# Tuning a minibinder against a putative DNA glycosylase

The target is a putative 3-methyladenine DNA glycosylase from a Saprospiraceae bacterium.

Target sequence: MKLIDREYYLSPDVVGLAKSLLGKILVSKVDNHITSGIIIETEAYKAPEDRASHAFNNRRTPRTSTMFMEGGHAYVYICYGIHHLFNIITAVEGIPHAVLIRALEPLDGLDHMLIRRRISSLKHTITKGPGSLSQAMGITQNLNATKLYDRKSPIQLFESNQMYSDSQIGISKRIGVESSGDSAHLPYRFYIKGNRFVSGVQSPK

Starting binder: SERERRREVAEALERMAERHERGEEPDPADRRFVLRYLQERRARGSDDEFYGAALDLVEMLHEGEDADPEEIREALDEVVAAL

Backbone model:
């Protein structure tokens, strides 16, 4: 598998990157266990104009500081105090673009994913959701700001041979951003139609 | 007791799942009670089967209108089984 290099993440087109991430392979090496999955659902967050982004209006806080790093860094935060959510930072330094990974189709390390998830048998829910996939992959906030293109990184992203046509890709508004005013309608969610691991609605239209 | 607390959390989760199935927002008191329980357990490093099952169900409920009702029912059954 080919490790995705730095230049991929520096694209200014975060919406296009969210779409192109579908089919890439996310690999985690945590606690000496390798786990991996195919990215099958993403959401783009395009601050500063995006009201759904933590960095709306270029808001800089200790939490959002990672969003302003150059592309290729992991941005991991705790949502509701209970779920770790994994994002990929994109664009050049100073532009707080991010892609949330919402779901994976599991590949390697399934037995360890089951242990981390504390479930006894494989279910399609094992990596079906941004909190669930982070738990399965062992991704916690202590991995925040790690470089995804570094050969020694505990989180890495690889090319695959999988290519999806536009007809195979679903596009919709993002999930759970209803309070973001006009930004709530932006078509910044991408997913593989018909894939059982997609966490949110698969719009019939 | 912990058993009583788990039962209260499971009941709150059941009410939240029922509202979700009807397309309704959860009762804020139920949501707050469940989240406080999970946050406390995370902070103490709790990692038992009930905690894990409750965490999974909460994530599904946060998916909004899109979570499969059958999957939510199965996840709720797992919470109850882990009491």
């Amino acid at each position: 598998m080919k490790l995705i290099d730095r230049e991929y993440y520096l694209s200014p087109d975060v919406v296009g990157l969210a779409k192109s991430l579908l089919g890439k392979i996310l690999v985690s090496k945590v606690d000496n266990h390798i786990t991996s999955g195919i990215i099958i659902e993403t959401e783009a967050y395009k601050a500063p104009e995006d009201r759904a982004s933590h960095a709306f209006n270029n808001r800089r806080t200790p939490r959002t500081s990672t969003m302003f790093m150059e592309g290729g860094h992991a941005y991991v935060y705790i949502c509701y105090g209970i779920h770790h959510l994994f994002n990929i930072i994109t664009a050049v330094e100073g532009i707080p673009h991010a892609v949330l990974i919402r779901a994976l189709e599991p590949l390697d390390g399934l037995d360890h994913m089951l242990i981390r998830r504390r479930i006894s048998s494989l279910k399609h829910t094992i990596t079906k959701g941004p909190g669930s996939l982070s738990q399965a992959m062992g991704i916690t906030q202590n991995l925040n700001a790690t470089k995804l293109y570094d050969r020694k990184s505990p989180i890495q992203l690889f090319e695959s041979n999988q290519m999806y046509s536009d007809s195979q890709i679903g596009i919709s508004k993002r999930i759970g951003v209803e309070s973001s005013g006009d930004s709530a309608h932006l078509p910044y969610r991408f997913y593989i139609k018909g894939n059982r691991f997609v966490s949110g609605v698969q719009s019939p239209k | 007791s912990e058993r009583e607390r788990r039962r209260e959390v499971a009941e709150a989760l059941e009410r939240m799942a029922e509202r979700h199935e009807r397309g309704e927002e959860p009762d804020p008191a139920d949501r707050r009670f469940v989240l406080r329980y999970l946050q406390e357990r995370r902070a103490r490093g709790s990692d038992d089967e009930f905690y894990g099952a409750a965490l999974d169900l909460v994530e599904m409920l946060h998916e909004g209108e899109d979570a499969d009702p059958e999957e939510i029912r199965e996840a709720l059954d797992e919470v109850v089984a882990a009491l």

All structures and outcomes here are computed, and none has been checked by experiment.

## 1. What does Gln39Leu/Asp47Glu/His62Trp do?

The binder's Gln39 hydrogen-bonds to the backbone of target Tyr80, its Asp47 forms a salt bridge with target Arg118, and its His62 rests against that same tyrosine.

Result: The mutant is predicted to diminish binding, and the model cannot place it reliably. Leucine cannot make glutamine's hydrogen bond, though any of the three changes could be responsible.

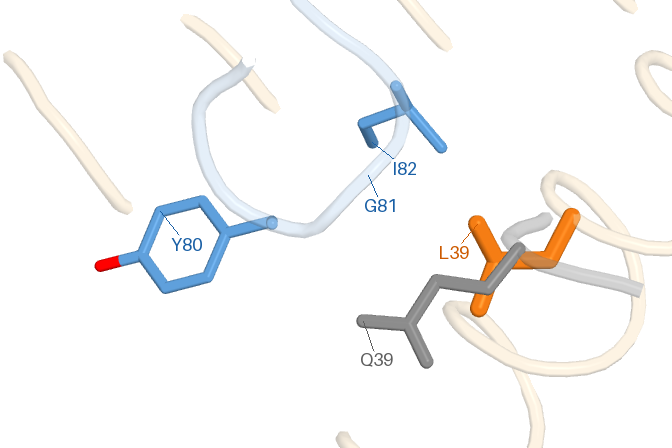
Gln39Leu beside target Tyr80, Gly81 and Ile82, with the old side chain gray, the new one orange and target residues blue. These views use one predicted model apiece and draw its polar contacts as dashes; some don't hold up in repeat predictions, and the text doesn't count them.

## 2. How does Leu55Ala/Glu78Thr fare?

Leu55, in binder helix 3, lies against target Ile82 and His83. Glu78, in helix 4, pairs with target Lys123.

Result: The pair is predicted to be tolerated. The salt bridge goes, while Ala55 hydrogen-bonds through its backbone to target His83 and binder His62 gains a hydrogen bond to target Tyr80. These may offset the losses.

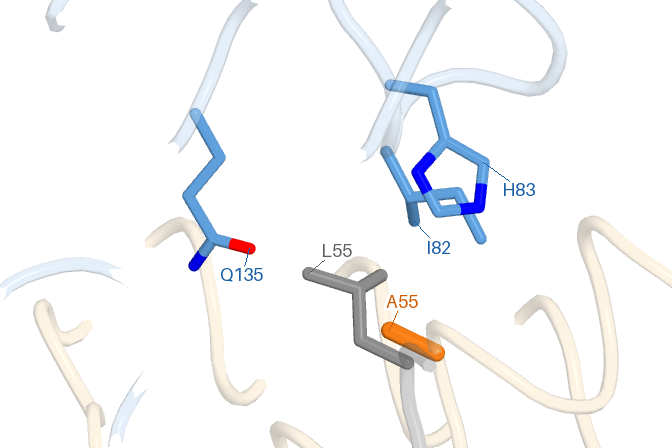
Leu55Ala with target Ile82, His83 and Gln135.

## 3. Does Arg44Lys matter?

Arg44, in binder helix 2, has no lasting contact with the target.

Result: The change is predicted to be harmless. Lysine keeps the charge and also stays clear of the interface.

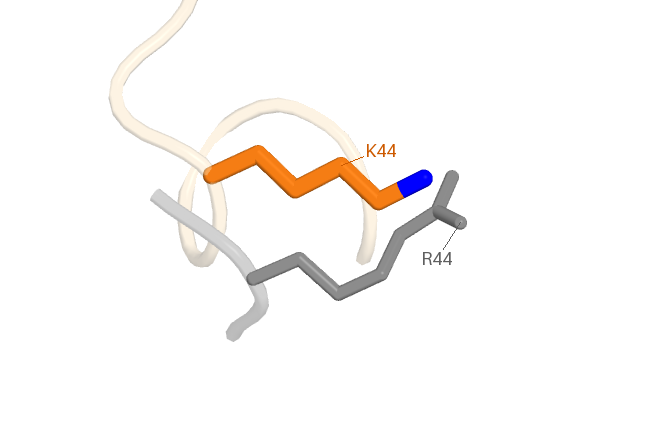
Arg44Lys, with no target residue near enough to draw.

## 4. What comes of Leu38Val/Glu59His?

Binder Leu38 touches target Ile82. Binder Glu59 hydrogen-bonds to the backbone of target Gly131 and Ser132, and to the serine's side chain.

Result: This mutant comes out behind in the prediction, with no dependable placement. A carboxylate suits backbone NH groups near a helix start, which histidine probably matches poorly. The shorter valine may contribute too.

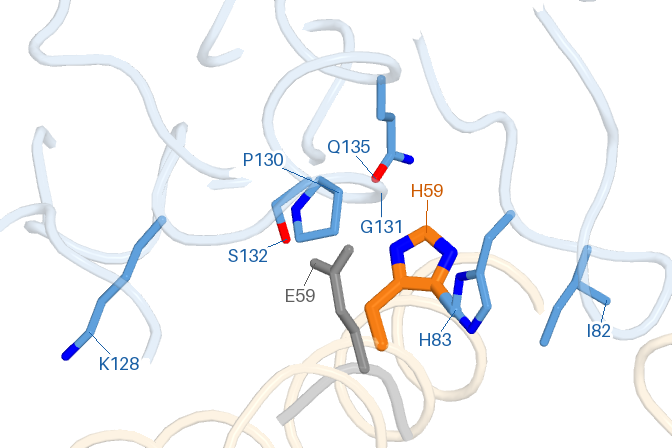
Glu59His among target His83, Pro130, Gly131 and Ser132.

## 5. What about Glu78Val?

This change alone replaces the binder's salt-bridge partner for target Lys123.

Result: Predicted binding is essentially unchanged. Val78 makes no regular contact, so, as the threonine mutant also suggests, the bridge seems dispensable.

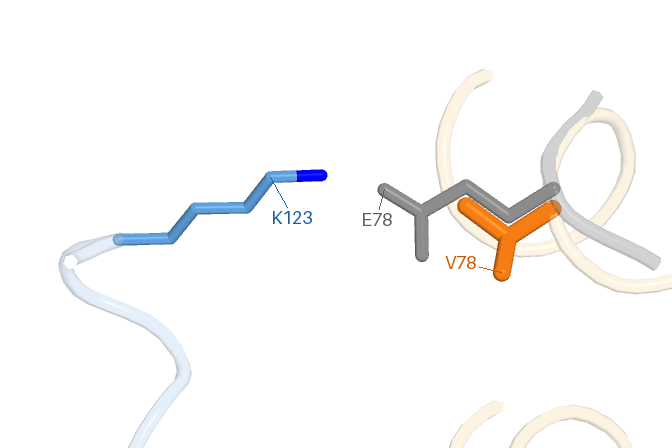
Glu78Val and target Lys123.

## 6. How does Asp47Ser/Asp48Glu fare?

Both positions lie in the loop between binder helices 2 and 3. Asp47 pairs with target Arg118, which Asp48 only grazes.

Result: The mutant is less likely to bind, by the model, and its position is uncertain. Losing Asp47 may be the cause. Glutamate there kept the charge in another losing mutant, so shape could matter too, but neither change was isolated.

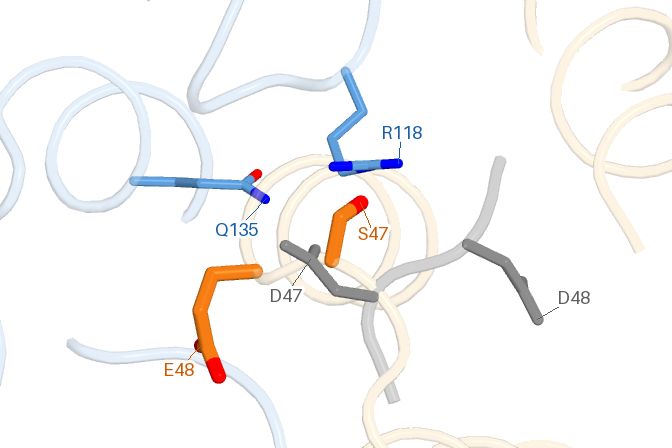
Asp47Ser/Asp48Glu laid onto the earlier design's pose, near target Arg118 and Gln135.

## 7. What does Glu59Ser/Glu63Tyr/Asp66Phe do?

Binder Glu59 engages target Gly131 and Ser132. Binder Glu63 forms a salt bridge with target Arg102 and a hydrogen bond with target Ser199. Asp66, in the following loop, brushes target Ile175, Gly200 and Val201.

Result: The trio is predicted to be tolerated, and the starting design remains the running best. The binder shifts: Ser59 meets target His83, Tyr63 sits against target Cys79, Tyr80 and His83, and Phe66 makes a backbone hydrogen bond with target Ser199. New contacts apparently compensate for the old ones.

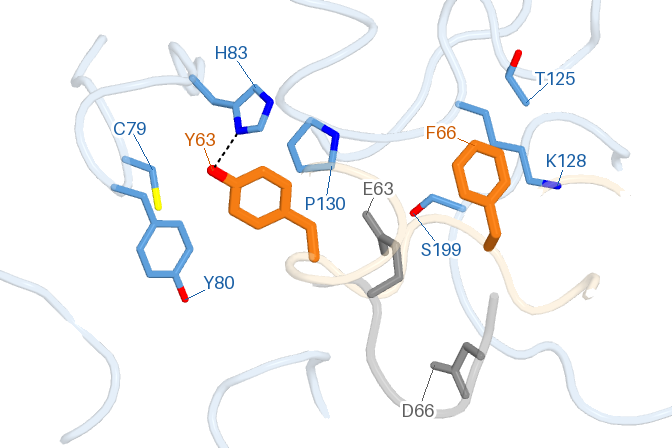
Glu63Tyr and Asp66Phe with target Cys79, Tyr80, His83 and Ser199.

## 8. What comes of Arg31Met/Glu63Gln/Asp68Glu?

Binder Arg31 skims target Tyr80, binder Glu63 pairs with target Arg102, and binder Asp68 has no consistent partner.

Result: These changes are predicted to be damaging, and no trustworthy complex emerges. Gln63 gives up the charge needed for the salt bridge, but so did the tolerated Tyr63, so that alone is a weak explanation.

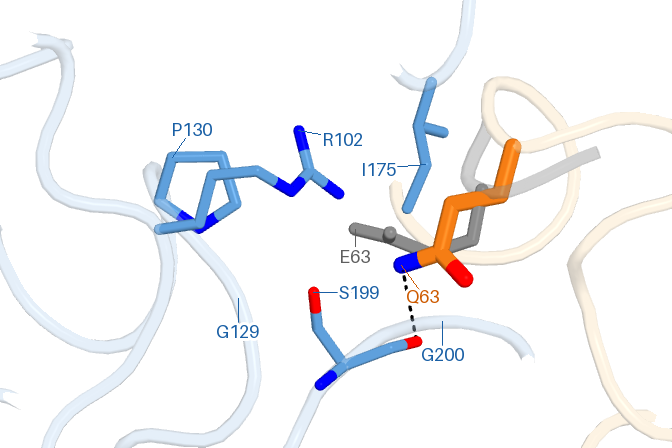
Glu63Gln with target Arg102, Ile175 and Ser199.

## 9. What does Asp66Phe do alone?

The binder's loop aspartate only just reaches target Ile175, Gly200 and Val201.

Result: The change is predicted to boost binding greatly, and this becomes the running best. Phe66 nestles against target Lys173, Ile175 and Arg189, while its backbone hydrogen-bonds to that of target Val201. Isoleucine and the hydrocarbon stems of lysine and arginine probably suit a ring better than a small acid. The shifted pose in mutant 7 may have hidden this benefit.

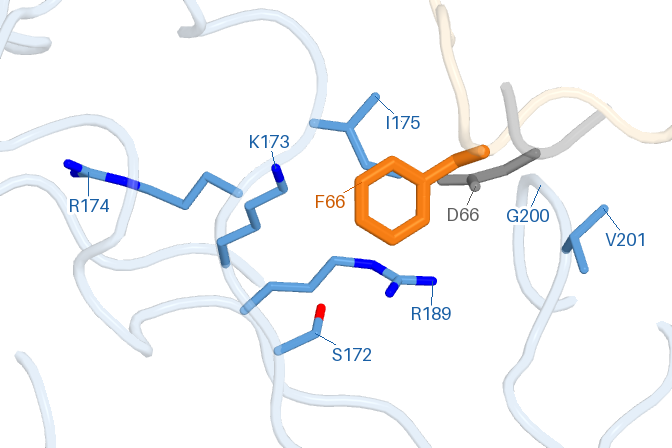
Asp66Phe with target Lys173, Ile175, Arg189 and Val201.

## 10. How does Glu49Ala/His62Lys/Glu63Arg fare?

With Phe66 in place, binder Glu63 touches target Ile175 and Ser199 and hydrogen-bonds to the backbone of target Gly200. Binder His62 leans on target Tyr80, and binder Glu49 grazes target Arg118.

Result: The mutant comes out ahead in the prediction, and all three changes join the running best. Ala49 remains marginal. Lys62 keeps the tyrosine contact and adds a hydrogen bond to target His83. Arg63 hydrogen-bonds to the backbone of target Lys128, though it sits near the like charge of target Arg102. The new bonds may outweigh that repulsion, but the credit cannot be divided.

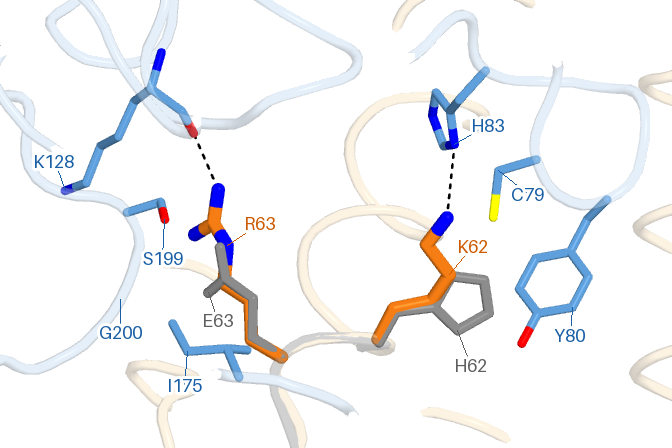
Glu63Arg and His62Lys with target Tyr80, His83, Lys128 and Ile175.

## 11. What about Phe66Gln?

The binder's ring now contacts target Lys173, Ile175, Arg189 and Pro204.

Result: Glutamine is predicted to be very harmful. It keeps the backbone bond to target Val201 and still touches target Ile175, but loses the ring's other partners. Binder Glu65 also parts from target Pro204. Since the backbone bond survives, the ring's packing is probably what counts.

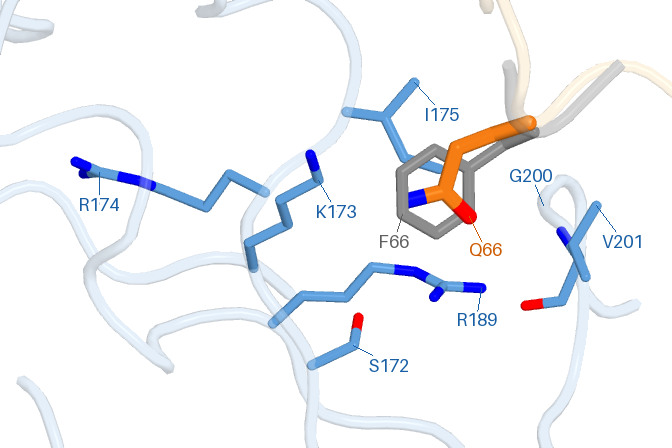
Phe66Gln with target Lys173, Ile175, Arg189 and Val201.

## 12. What does Arg63Lys/Glu71Gly do?

Binder Arg63 bonds to the backbone of target Lys128. Glu71, in binder helix 4, forms a salt bridge with that lysine and a hydrogen bond with target His124.

Result: By the model, this mutant is far less likely to bind, and it finds no convincing position. Lysine has less hydrogen-bonding reach than arginine, while glycine removes the salt bridge and may loosen the helix. Either could explain the drop.

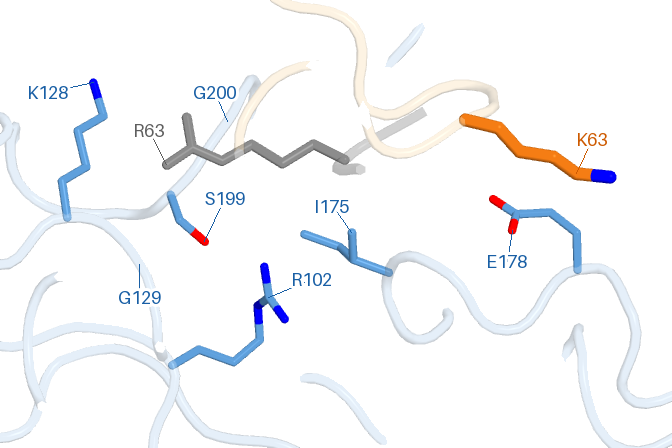
Arg63Lys laid onto the earlier design's pose, near target Arg102, Lys128 and Ile175.

## 13. What comes of Asp47Leu/Asp68Arg?

Binder Asp47 lies against target Arg118 and hydrogen-bonds to it through its own backbone. Binder Asp68 now touches target Val201.

Result: The pair is predicted to diminish binding sharply, leaving the placement unresolved. Both loops lose an acid beside a target surface rich in positive charge. Aspartate may also help shape these loops.

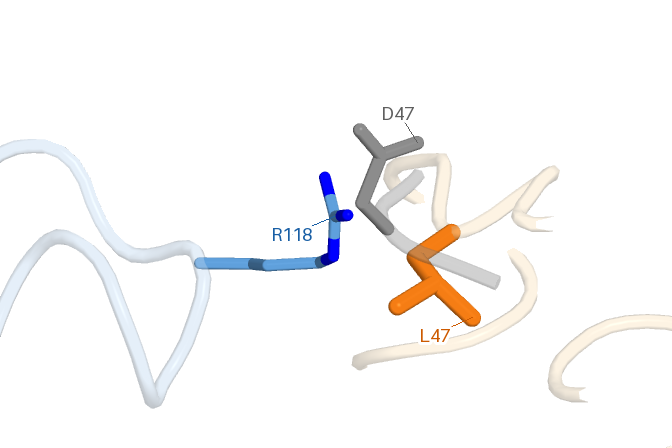
Asp47Leu and target Arg118.

## 14. How does Leu35Ile/Asp68Glu fare?

Leu35, in binder helix 2, touches target Ile82, and binder Asp68 touches target Val201.

Result: The mutant falls far behind in the prediction, without a reliable pose. Both changes are conservative, and the contacts do not explain the loss. Every mutant altering Asp68 has lost ground, always alongside other changes.

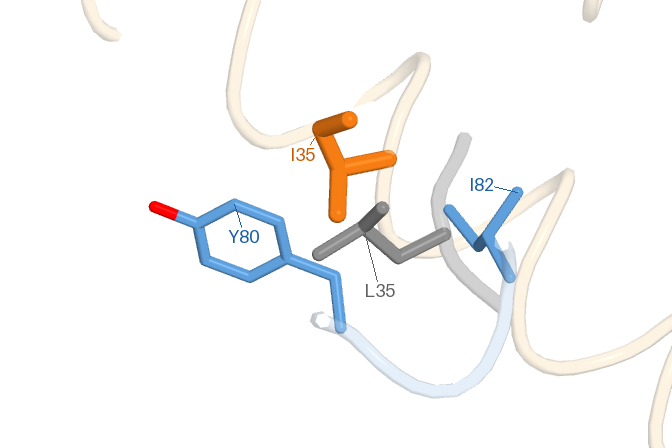
Leu35Ile with target Tyr80 and Ile82.

## 15. Does Ala81Arg matter?

Ala81, near the end of binder helix 4, has no stable contact with the target.

Result: The change is predicted to be harmless and is not kept. Arg81 hydrogen-bonds to target Ser121 and binder Val58 meets target His83, but binder Glu71 loses its bond to target His124. The exchange seems roughly even.

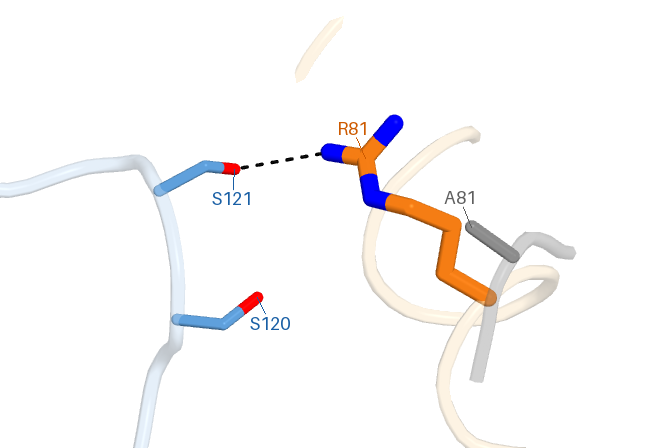
Ala81Arg with target Ser120 and Ser121.

## 16. What does Leu35Ile/Gly52Ala do?

Binder Leu35 rests against target Ile82. Gly52, in binder helix 3, just reaches target Arg117.

Result: The pair is predicted to be advantageous and becomes the running best. Ala52 sits against target Arg118, while Ile35 only brushes target Tyr80 and Ile82, and binder Lys62 loses its bond to target His83. Alanine may help by adding contact and steadying the helix, though it was not tried alone. Ile35's presence here casts more suspicion on Asp68Glu in mutant 14.

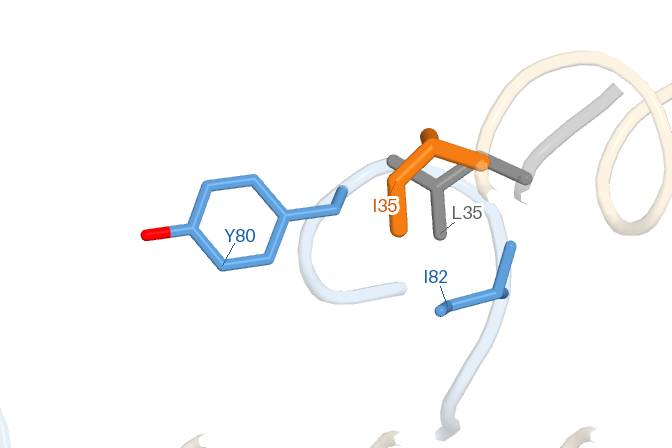
Leu35Ile beside target Tyr80 and Ile82.

## What this target wants

The overall best design carries Leu35Ile/Glu49Ala/Gly52Ala/His62Lys/Glu63Arg/Asp66Phe. It comes out far ahead of the start in the prediction, with a confidently modelled interface.

Final binder: SERERRREVAEALERMAERHERGEEPDPADRRFVIRYLQERRARGSDDAFYAAALDLVEMLKRGEFADPEEIREALDEVVAAL

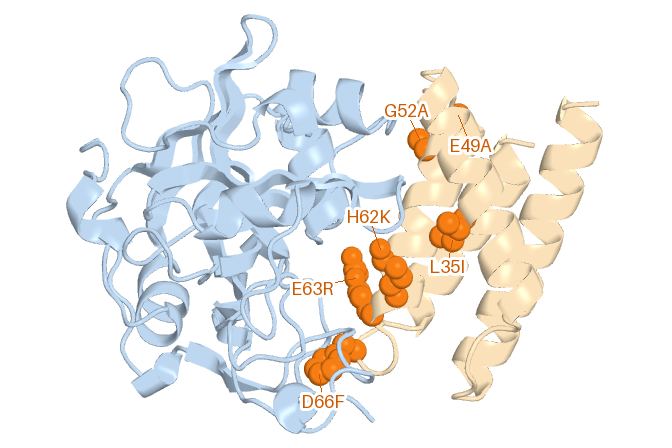
The final complex, with the target pale blue, the binder pale orange and the changed side chains as orange spheres.

The predictions most clearly favor phenylalanine at binder position 66, against target Lys173, Ile175 and Arg189. Aspartate and glutamine both do much worse there.

The rest of the modelled interface rests on less direct evidence. Binder Leu38, Arg42 and Leu55 surround target Ile82, although alanine at 55 was tolerated in one pair. Binder Gln39 and Glu59 supply hydrogen bonds to the target backbone, at Tyr80 and at Gly131 and Ser132. The binder's acids Asp47, Asp56 and Glu71 pair with target Arg118, Arg117 and Lys128. Long basic side chains at binder positions 62 and 63 are favored in combination with Ala49, as is Ala52 with Ile35.

The predictions argue against replacing binder Asp47 or Asp68, even with glutamate, and against Arg63Lys with Glu71Gly, although all were changed only in combination. Binder positions 44, 78 and 81 appear permissive, with little to gain from the side chains tried.